Interviewer: One aspartate stands out at this site: it sits on a helix with a glutamate right after it and a valine just before, and two arginines lie further back along the chain. The target is chorismate mutase from Rhodospirillales, perhaps one domain of it, and the binder is a nanobody. Both chains are numbered sequentially, not by an antibody scheme.
Target sequence: MKLLQAHRRRIDELDDRIVRLFAERYGIIEEVAVIKAEHGIPSVLADRVTEVIERNAKYAEELGLDPDLVRRIYTLMVDEACAMEDRLMKKPA
Starting nanobody: QVQLQESGGGLVQPGGSLRLSCAASGTLAMKGILGWYRQAPGKERELVASIASRGNPGYAESVEGRFTISRDNVKNTLYLQMNSLKPEDTAMYYCRDYLTNSWGQGTQVTVSS

The predicted pose of the binder on its target:
Amino acid sequence: MKLLQAHRRRIDELDDRIVRLFAERYGIIEEVAVIKAEHGIPSVLADRVTEVIERNAKYAEELGLDPDLVRRIYTLMVDEACAMEDRLMKKPA
Amino acid sequence: QVQLQESGGGLVQPGGSLRLSCAASGTLAMKGILGWYRQAPGKERELVASIASRGNPGYAESVEGRFTISRDNVKNTLYLQMNSLKPEDTAMYYCRDYLTNSWGQGTQVTVSS
Repeated sequence: MKLLQAHRRRIDELDDRIVRLFAERYGIIEEVAVIKAEHGIPSVLADRVTEVIERNAKYAEELGLDPDLVRRIYTLMVDEACAMEDRLMKKPA
Repeated sequence: QVQLQESGGGLVQPGGSLRLSCAASGTLAMKGILGWYRQAPGKERELVASIASRGNPGYAESVEGRFTISRDNVKNTLYLQMNSLKPEDTAMYYCRDYLTNSWGQGTQVTVSS
């Protein structure tokens, strides 16, 4: 049982880094939403949604990960990013 | 296992309108981003419109202002209202559920005088 404790700590450390990267990514989305609002740029274009998801699914394949797994993860992340941009851009002063 | 079924295609004159539907069933069906794609003969399948789970739409430039994507999360149905149709819109139209990477079988839209 103590052998698994070391592996669990390694996983926990990776998960901490992953969550921090998610937070950084959404921080950038927030900055982008402000710029789009200031310049009258629409929040999401249909081709950009597909581009982000498929690009990262392809990269996952290059790294030996299941591209369908990464496609699902990025679909959820992009969906939430769209909701965040919509909220921020629909709240003008 | 998600099952997607398109309907509402047909033959229409230029300037006409059609409303496509995509009925979904199965686990995780219509829980995330959905999209409409089309494929004309001899061309690659292209994204026409996408819609986020909370209803935020996005459109290809070629259809902006003419097509409207919408979803009914209670009925598990995706729609595409197509107005001011042009011969260039002639294609097989497919719905996609991005979360499950599922595709429908397609519905044919033909715009001809």
So the aspartate is target Asp79. What should a reader know before we start?

Designer: That nobody has measured these affinities: the structures and the verdicts on binding are all computed predictions. Around Asp79, the target offers nonpolar side chains such as Val78 and Cys82, acids such as Glu80 and Asp86, and the arginines Arg71 and Arg72. The starting nanobody has no reliably predicted pose, so its contacts can't be described.

Interviewer: The first design changes Ser53 to Arg in CDR2 and Leu99 to Ile in CDR3. What happens?

Designer: With no trustworthy pose, we can't say what Ser53 or Leu99 touches. The pair is predicted to impair binding, and the starting nanobody remains the parent. The new residues have no dependable placement either, so the contacts offer no reason.

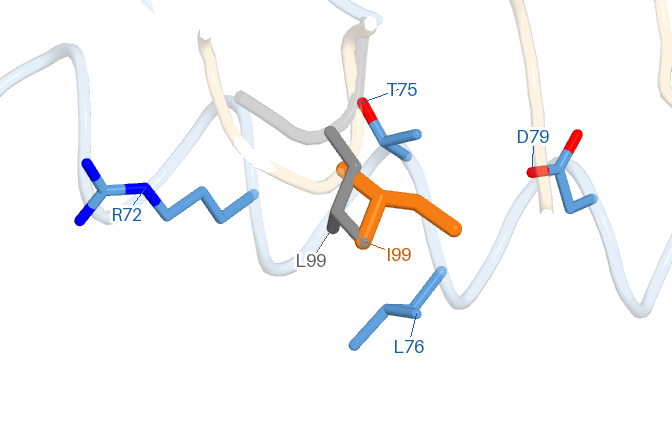
Close-up of the Leu99 to Ile substitution near target residues Arg72, Thr75, Leu76 and Asp79, with the old side chain gray, the new one orange and the target blue. In every panel, a dashed line is a polar contact in that particular model; the discussion ignores those that don't recur across predictions.

Interviewer: Next, from the same parent, Ile33 to Ala in CDR1 and Asn56 to Ser in CDR2.

Designer: The old contacts are again unknown. This design, too, is predicted to impair binding, and the parent stays. No clear pose emerges. Ala33 has less nonpolar surface than Ile33, which may matter, but the two substitutions can't be separated.

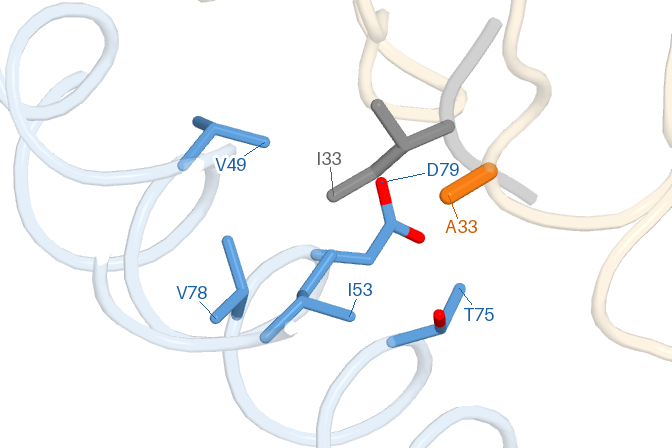
Close-up of the Ile33 to Ala substitution with target residues Val49, Ile53, Thr75, Val78 and Asp79.

Interviewer: Now Gly32 to Ser in CDR1, together with Leu99 to Tyr in CDR3.

Designer: Neither old residue has a defined contact. Together the substitutions are predicted to improve binding, so this design becomes the parent. A usable pose now appears: Tyr99 lies against target Arg72, Thr75 and Leu76, while Ser32 only grazes Thr75. A plausible reason is that tyrosine's aromatic ring suits this mixed surface, though the gain belongs to the pair.

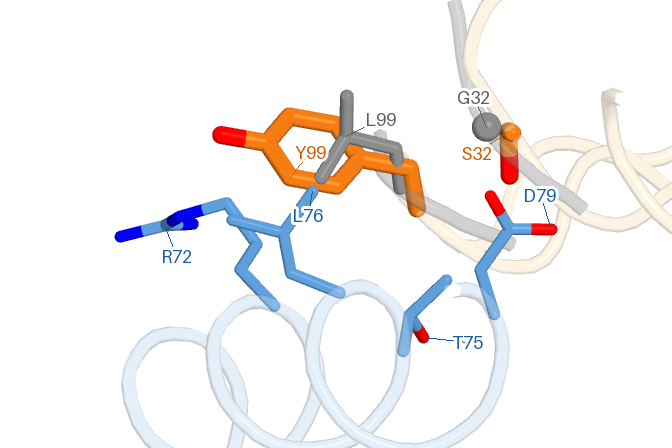
Close-up of Leu99 to Tyr and Gly32 to Ser with target residues Arg72, Thr75, Leu76 and Asp79.

Interviewer: With a pose to work from, the next design takes Ile33 to Pro, Asn56 to Leu and Tyr99 to Phe. What do those residues do in the parent?

Designer: Ile33 nestles against target Thr75, Val78 and Asp79, Asn56 hydrogen-bonds to Asp86, and Tyr99 has the contacts just described. The triple change is predicted to destabilize the complex severely, so it is dropped. The pose dissolves, leaving no new contacts to read. One likely factor is Leu56, which can't replace the side-chain hydrogen bond to Asp86.

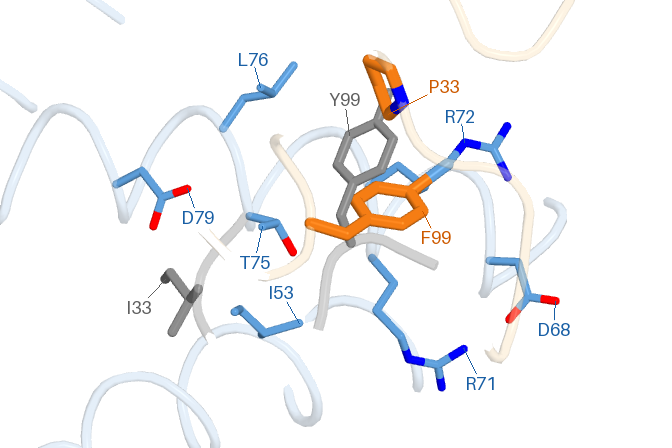
Close-up of Tyr99 to Phe and Ile33 to Pro with target residues Ile53, Asp68, Arg71, Arg72, Thr75, Leu76 and Asp79.

Interviewer: Then Ile33 to Tyr, Tyr99 to Arg and Asn101 to Asp, the last two in CDR3.

Designer: Ile33 and Tyr99 have the roles we've covered, and Asn101 rests against target Arg71. Binding is predicted to be strongly impaired, and the parent is kept. Once more the pose is lost. Arg99 would bring positive charge to the neighborhood of Arg72, a probable source of repulsion, but three changes arrived at once.

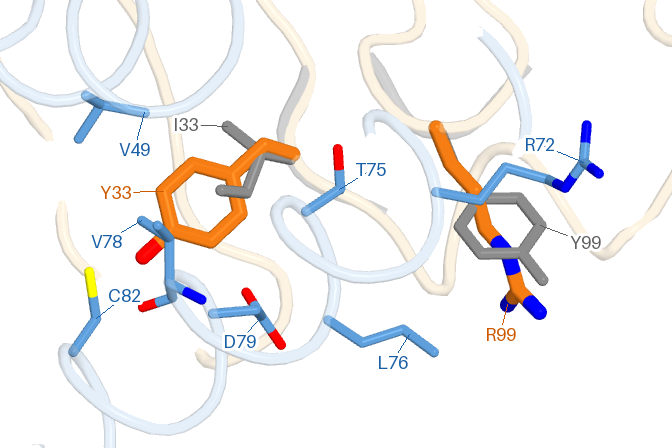
Close-up of Ile33 to Tyr and Tyr99 to Arg, laid onto the earlier design's pose, with target residues Val49, Arg72, Thr75, Leu76, Val78, Asp79 and Cys82.

Interviewer: What about two CDR2 positions, Ser50 to Asp and Tyr59 to Arg?

Designer: In the parent, Ser50 has no lasting contact and Tyr59 just brushes target Leu45. Even so, the design is predicted to impair binding and isn't carried forward. No reliable pose survives. The old contacts were too slight to explain that.

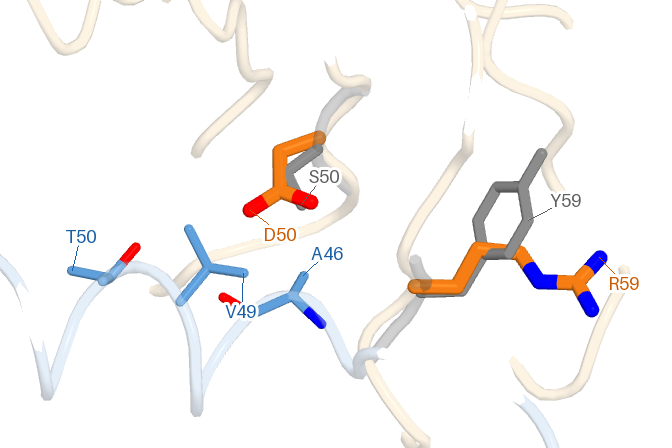
Close-up of Ser50 to Asp and Tyr59 to Arg, laid onto the earlier design's pose, with target residues Ala46, Val49 and Thr50.

Interviewer: Asn56 to Ser returns, this time with Met30 to Phe in CDR1.

Designer: Asn56 holds its hydrogen bond to target Asp86, and Met30 has no steady partner. The pair is predicted to improve binding, making this the new parent. Ser56 keeps the bond to Asp86, and Phe30 still finds no steady contact. Elsewhere, Ser32 gains a hydrogen bond to Asp79 and Tyr98 reaches Ile53, while Leu47, Ala52 and Tyr99 each give up a contact. The new polar link to Asp79 may help, but neither substitution can be given the credit.

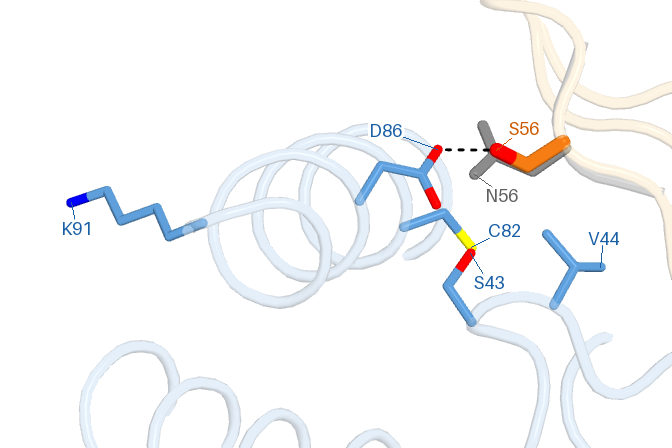
Close-up of Asn56 to Ser with target residues Ser43, Val44, Cys82, Asp86 and Lys91.

Interviewer: From that parent, Ala52 to Leu in CDR2, with Tyr99 to Phe and Asn101 to Arg in CDR3.

Designer: Ala52 lightly meets target Val44, Asp79 and Cys82; Tyr99 sits on Arg72 and Leu76; Asn101 lies on Arg71. The combination is predicted to destabilize the complex badly, and the parent stands. Its pose can't be trusted. Arg101 would probably be repelled by Arg71, though that need not be the whole story.

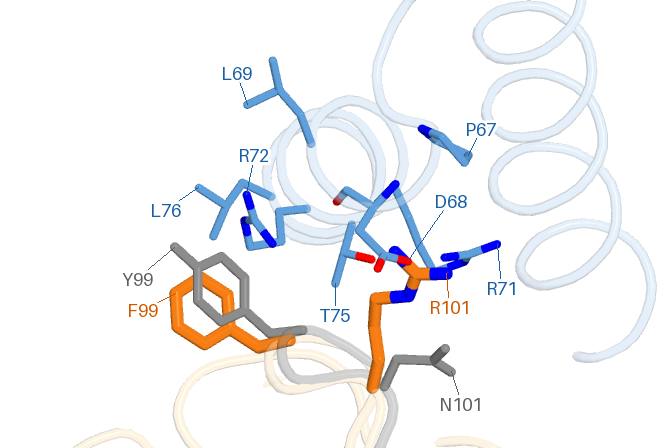
Close-up of Tyr99 to Phe and Asn101 to Arg, laid onto the earlier design's pose, with target residues Pro67, Asp68, Leu69, Arg71, Arg72, Thr75 and Leu76.

Interviewer: Staying in CDR2: Ser50 to Ala, Ala52 to Ile and Tyr59 to His.

Designer: All three old residues touch the target only lightly: Ser50 at Val44 and Ala46, Ala52 as before, and Tyr59 at Ala46. This design is predicted to stabilize the complex and becomes the parent. Ala50 now sits firmly on Ala46, and Ile52 fills in against Val44, Cys82 and Ala83. His59 still only skims Ala46, and Tyr37 loses a hydrogen bond to Thr50. The added nonpolar contact is the likeliest benefit, shared among the three changes.

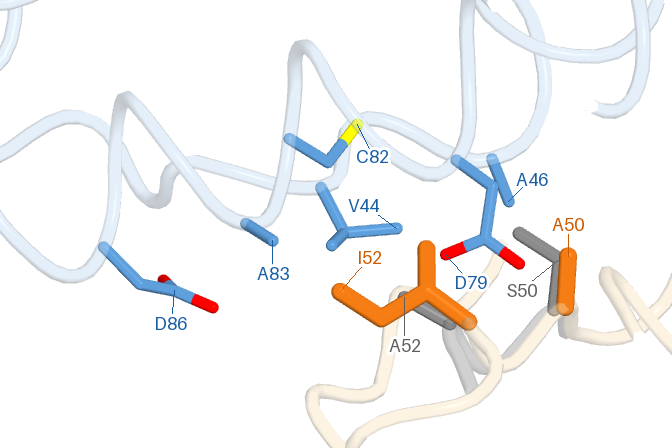
Close-up of Ala52 to Ile and Ser50 to Ala with target residues Val44, Ala46, Asp79, Cys82, Ala83 and Asp86.

Interviewer: The same two positions again, now Ala50 to Arg and Ile52 to Asp.

Designer: They would replace the nonpolar contacts we've just seen. The result is predicted to impair binding drastically, so the parent is unchanged. No dependable pose remains. Placing charges where Ala50 and Ile52 met nonpolar target residues is a reasonable explanation, with the blame undivided.

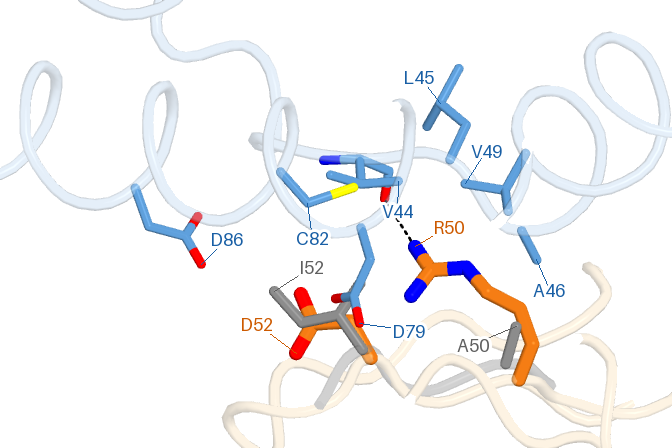
Close-up of Ile52 to Asp and Ala50 to Arg with target residues Val44, Leu45, Ala46, Val49, Asp79, Cys82 and Asp86.

Interviewer: Now Leu28 to Glu and Lys31 to Ile in CDR1, plus Pro57 to Gly in CDR2.

Designer: Leu28 has no steady contact, Lys31 just reaches target Asp79, and Pro57 just reaches Val44. The trio is predicted to improve binding and is carried forward as the parent. Yet Glu28 and Ile31 make no steady contact, and Gly57 touches Val44 as lightly as proline did. The contacts don't explain this gain.

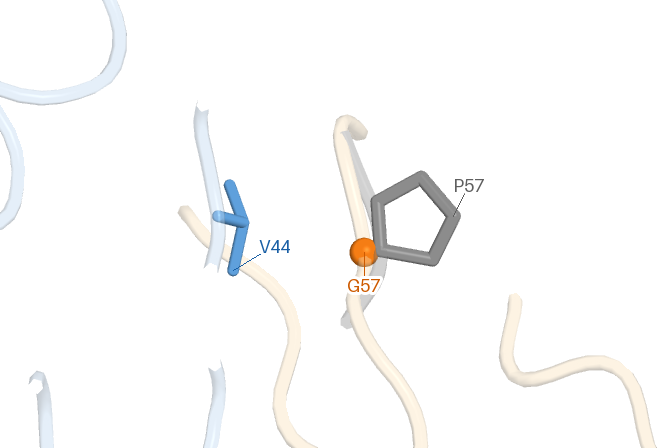
Close-up of Pro57 to Gly beside target residue Val44.

Interviewer: Two conservative-looking changes follow: Ser32 to Asn and Ile52 to Leu.

Designer: Ser32 hydrogen-bonds to target Asp79, and Ile52 covers Val44, Asp79, Cys82 and Ala83. Despite the mild chemistry, the pair is predicted to impair binding greatly, and the parent stays. Asn32 keeps the hydrogen bond and adds contact with Thr75. Leu52 loses only Ala83. Arg54 even gains a salt bridge with Asp79 and escapes its crowding with Arg87, so contacts alone don't account for so large a loss.

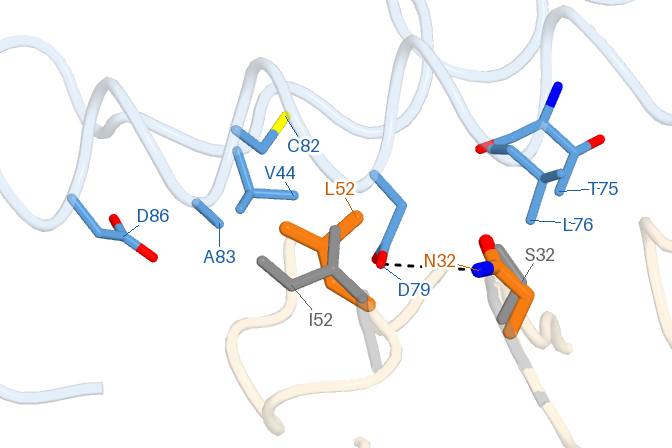
Close-up of Ile52 to Leu and Ser32 to Asn with target residues Val44, Thr75, Leu76, Asp79, Cys82, Ala83 and Asp86.

Interviewer: Next, Ser32 to Val and Ser53 to Lys.

Designer: Both serines serve target Asp79: Ser32 through one hydrogen bond, Ser53 through one from its backbone and another from its side chain. The design is predicted to destabilize the complex, so it is set aside. Val32 gains contact with Thr75, Leu76 and Asp79, and Lys53 retains only the backbone bond. Losing two hydrogen bonds to Asp79 probably outweighs the added nonpolar contact.

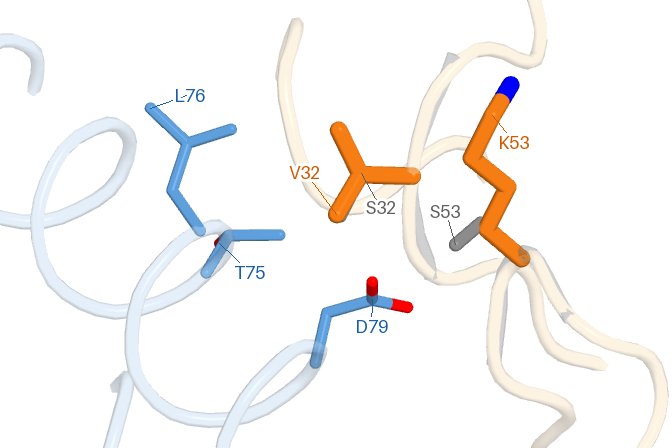
Close-up of Ser32 to Val and Ser53 to Lys with target residues Thr75, Leu76 and Asp79.

Interviewer: Then three polar replacements: Ser32 to Lys, Ile33 to Gln and Ile52 to Lys.

Designer: Ser32 bonds to target Asp79, Ile33 sits among Val49, Thr75, Val78 and Asp79, and Ile52 has its usual four neighbors. Binding is predicted to suffer heavily, and the parent holds. The pose falls apart. Swapping two isoleucines for polar side chains likely gives up valuable nonpolar contact, though Lys32 may contribute.

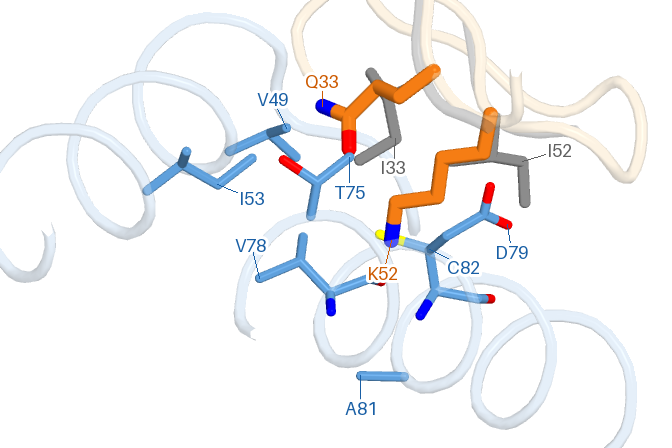
Close-up of Ile52 to Lys and Ile33 to Gln, laid onto the earlier design's pose, with target residues Val49, Ile53, Thr75, Val78, Asp79, Ala81 and Cys82.

Interviewer: Does size help? This design has Ala50 to Ile, Ile52 to Tyr and Asn101 to Glu.

Designer: The parent has Ala50 on target Ala46, Ile52 in its nonpolar setting and Asn101 on Arg71. The larger set is predicted to weaken binding sharply and is rejected. Ile50 adds Val49, Tyr52 adds Val49 and Val78 but loses Ala83, and Tyr37 regains its bond to Thr50. Glu101 still touches Arg71 but now sits near Glu54, where like charges may repel. More contact evidently doesn't guarantee a better prediction.

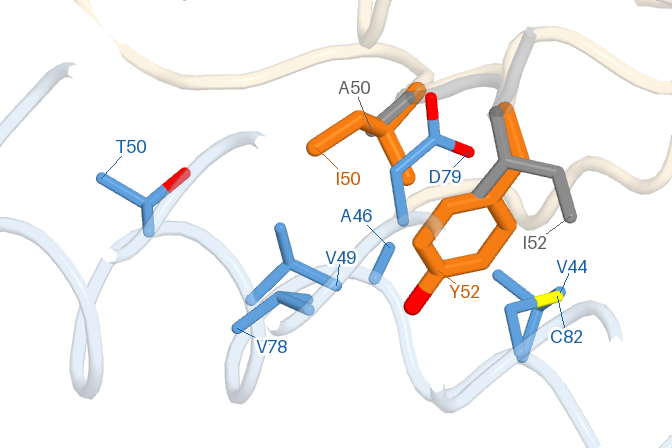
Close-up of Ile52 to Tyr and Ala50 to Ile with target residues Val44, Ala46, Val49, Thr50, Val78, Asp79 and Cys82.

Interviewer: And in the other direction, Ser32 to Gly, Ile52 to Asn and Gly57 to Ala?

Designer: Ser32 and Ile52 have their established roles, and Gly57 only brushes target Val44. The design is predicted to destabilize the complex markedly, leaving the parent in place. Gly32 has just faint contact with Thr75 and Asp79, Asn52 keeps only Cys82, and Ala57 is no closer than glycine was. The lost hydrogen bond and the reduced nonpolar contact are both credible causes.

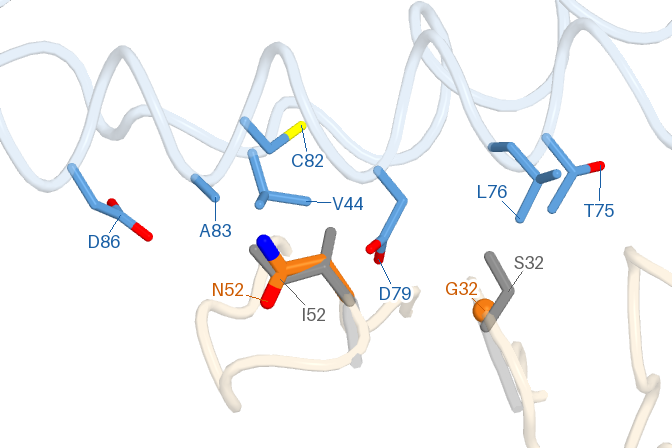
Close-up of Ile52 to Asn and Ser32 to Gly with target residues Val44, Thr75, Leu76, Asp79, Cys82, Ala83 and Asp86.

Interviewer: Next come Ile52 to Phe, Arg54 to His and Tyr99 to Arg.

Designer: Arg54 forms a salt bridge with target Glu80 and rests on Ala83, although it also lies near the like-charged Arg87. Ile52 and Tyr99 are as before. The trio is predicted to impair binding severely, and the parent survives. No clear pose is left. Arg99 facing Arg72 is again a likely problem, but its share can't be isolated.

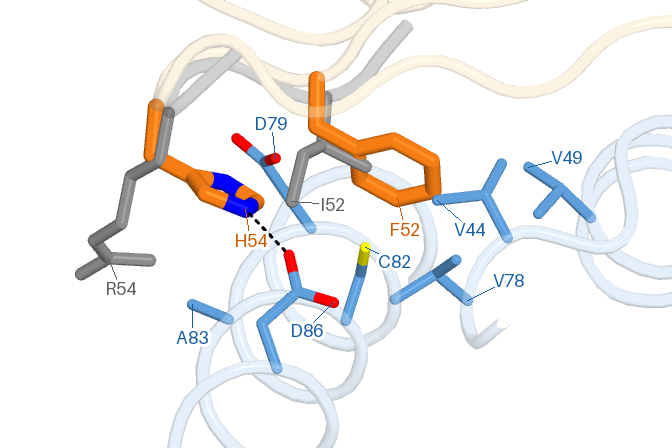
Close-up of Ile52 to Phe and Arg54 to His with target residues Val44, Val49, Val78, Asp79, Cys82, Ala83 and Asp86.

Interviewer: Which design finishes as the best?

Designer: The one that introduced Glu28, Ile31 and Gly57, on top of the earlier gains. It is predicted to bind far better than the starting nanobody, and its modelled interface is confident.
Final nanobody: QVQLQESGGGLVQPGGSLRLSCAASGTEAFISILGWYRQAPGKERELVAAIISRGSGGHAESVEGRFTISRDNVKNTLYLQMNSLKPEDTAMYYCRDYYTNSWGQGTQVTVSS

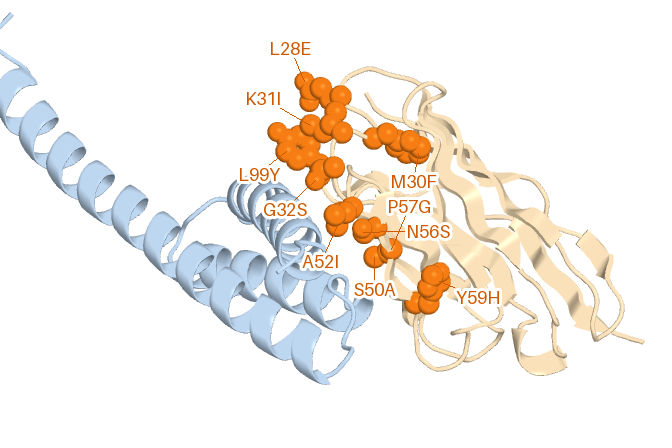
The whole final complex, with the target pale blue, the nanobody pale orange and the side chains that differ from the start shown as orange spheres.

Interviewer: So what does this target want from a binder?

Designer: The predictions favor small polar residues facing target Asp79: Ser32 and Ser53 both hydrogen-bond to it. Val, Gly, Lys and Asn at 32 all appear in losing designs, and Asn loses even with the bond intact, so the bond isn't sufficient. Ser56 does a similar job at Asp86, as Asn56 did earlier.

Nonpolar side chains of the right size are favored at three positions: Ile33 near Val49 and Val78, Ala50 on Ala46, and Ile52 among Val44, Cys82 and Ala83. Charged or polar replacements at 50 and 52 accompany losses, but so do larger nonpolar or aromatic ones, so extra bulk is no safe bet.

At 99, Tyr against Arg72 and Leu76 is favored; Phe and Arg each fail twice, always in company. Asn101 suits Arg71 better than the charged residues tried there, Asp, Glu and Arg. Positive charge is best placed opposite acids, as with Arg54 and Glu80 or Arg96 and Glu54, and kept away from Arg71 and Arg72. Arg96 and Tyr98, which meets Thr50 and Ile53, were never varied, so their importance is inferred from contacts alone.

One caution covers all of this: every design changed at least two residues, so these are preferences of whole combinations, not proven effects of single substitutions.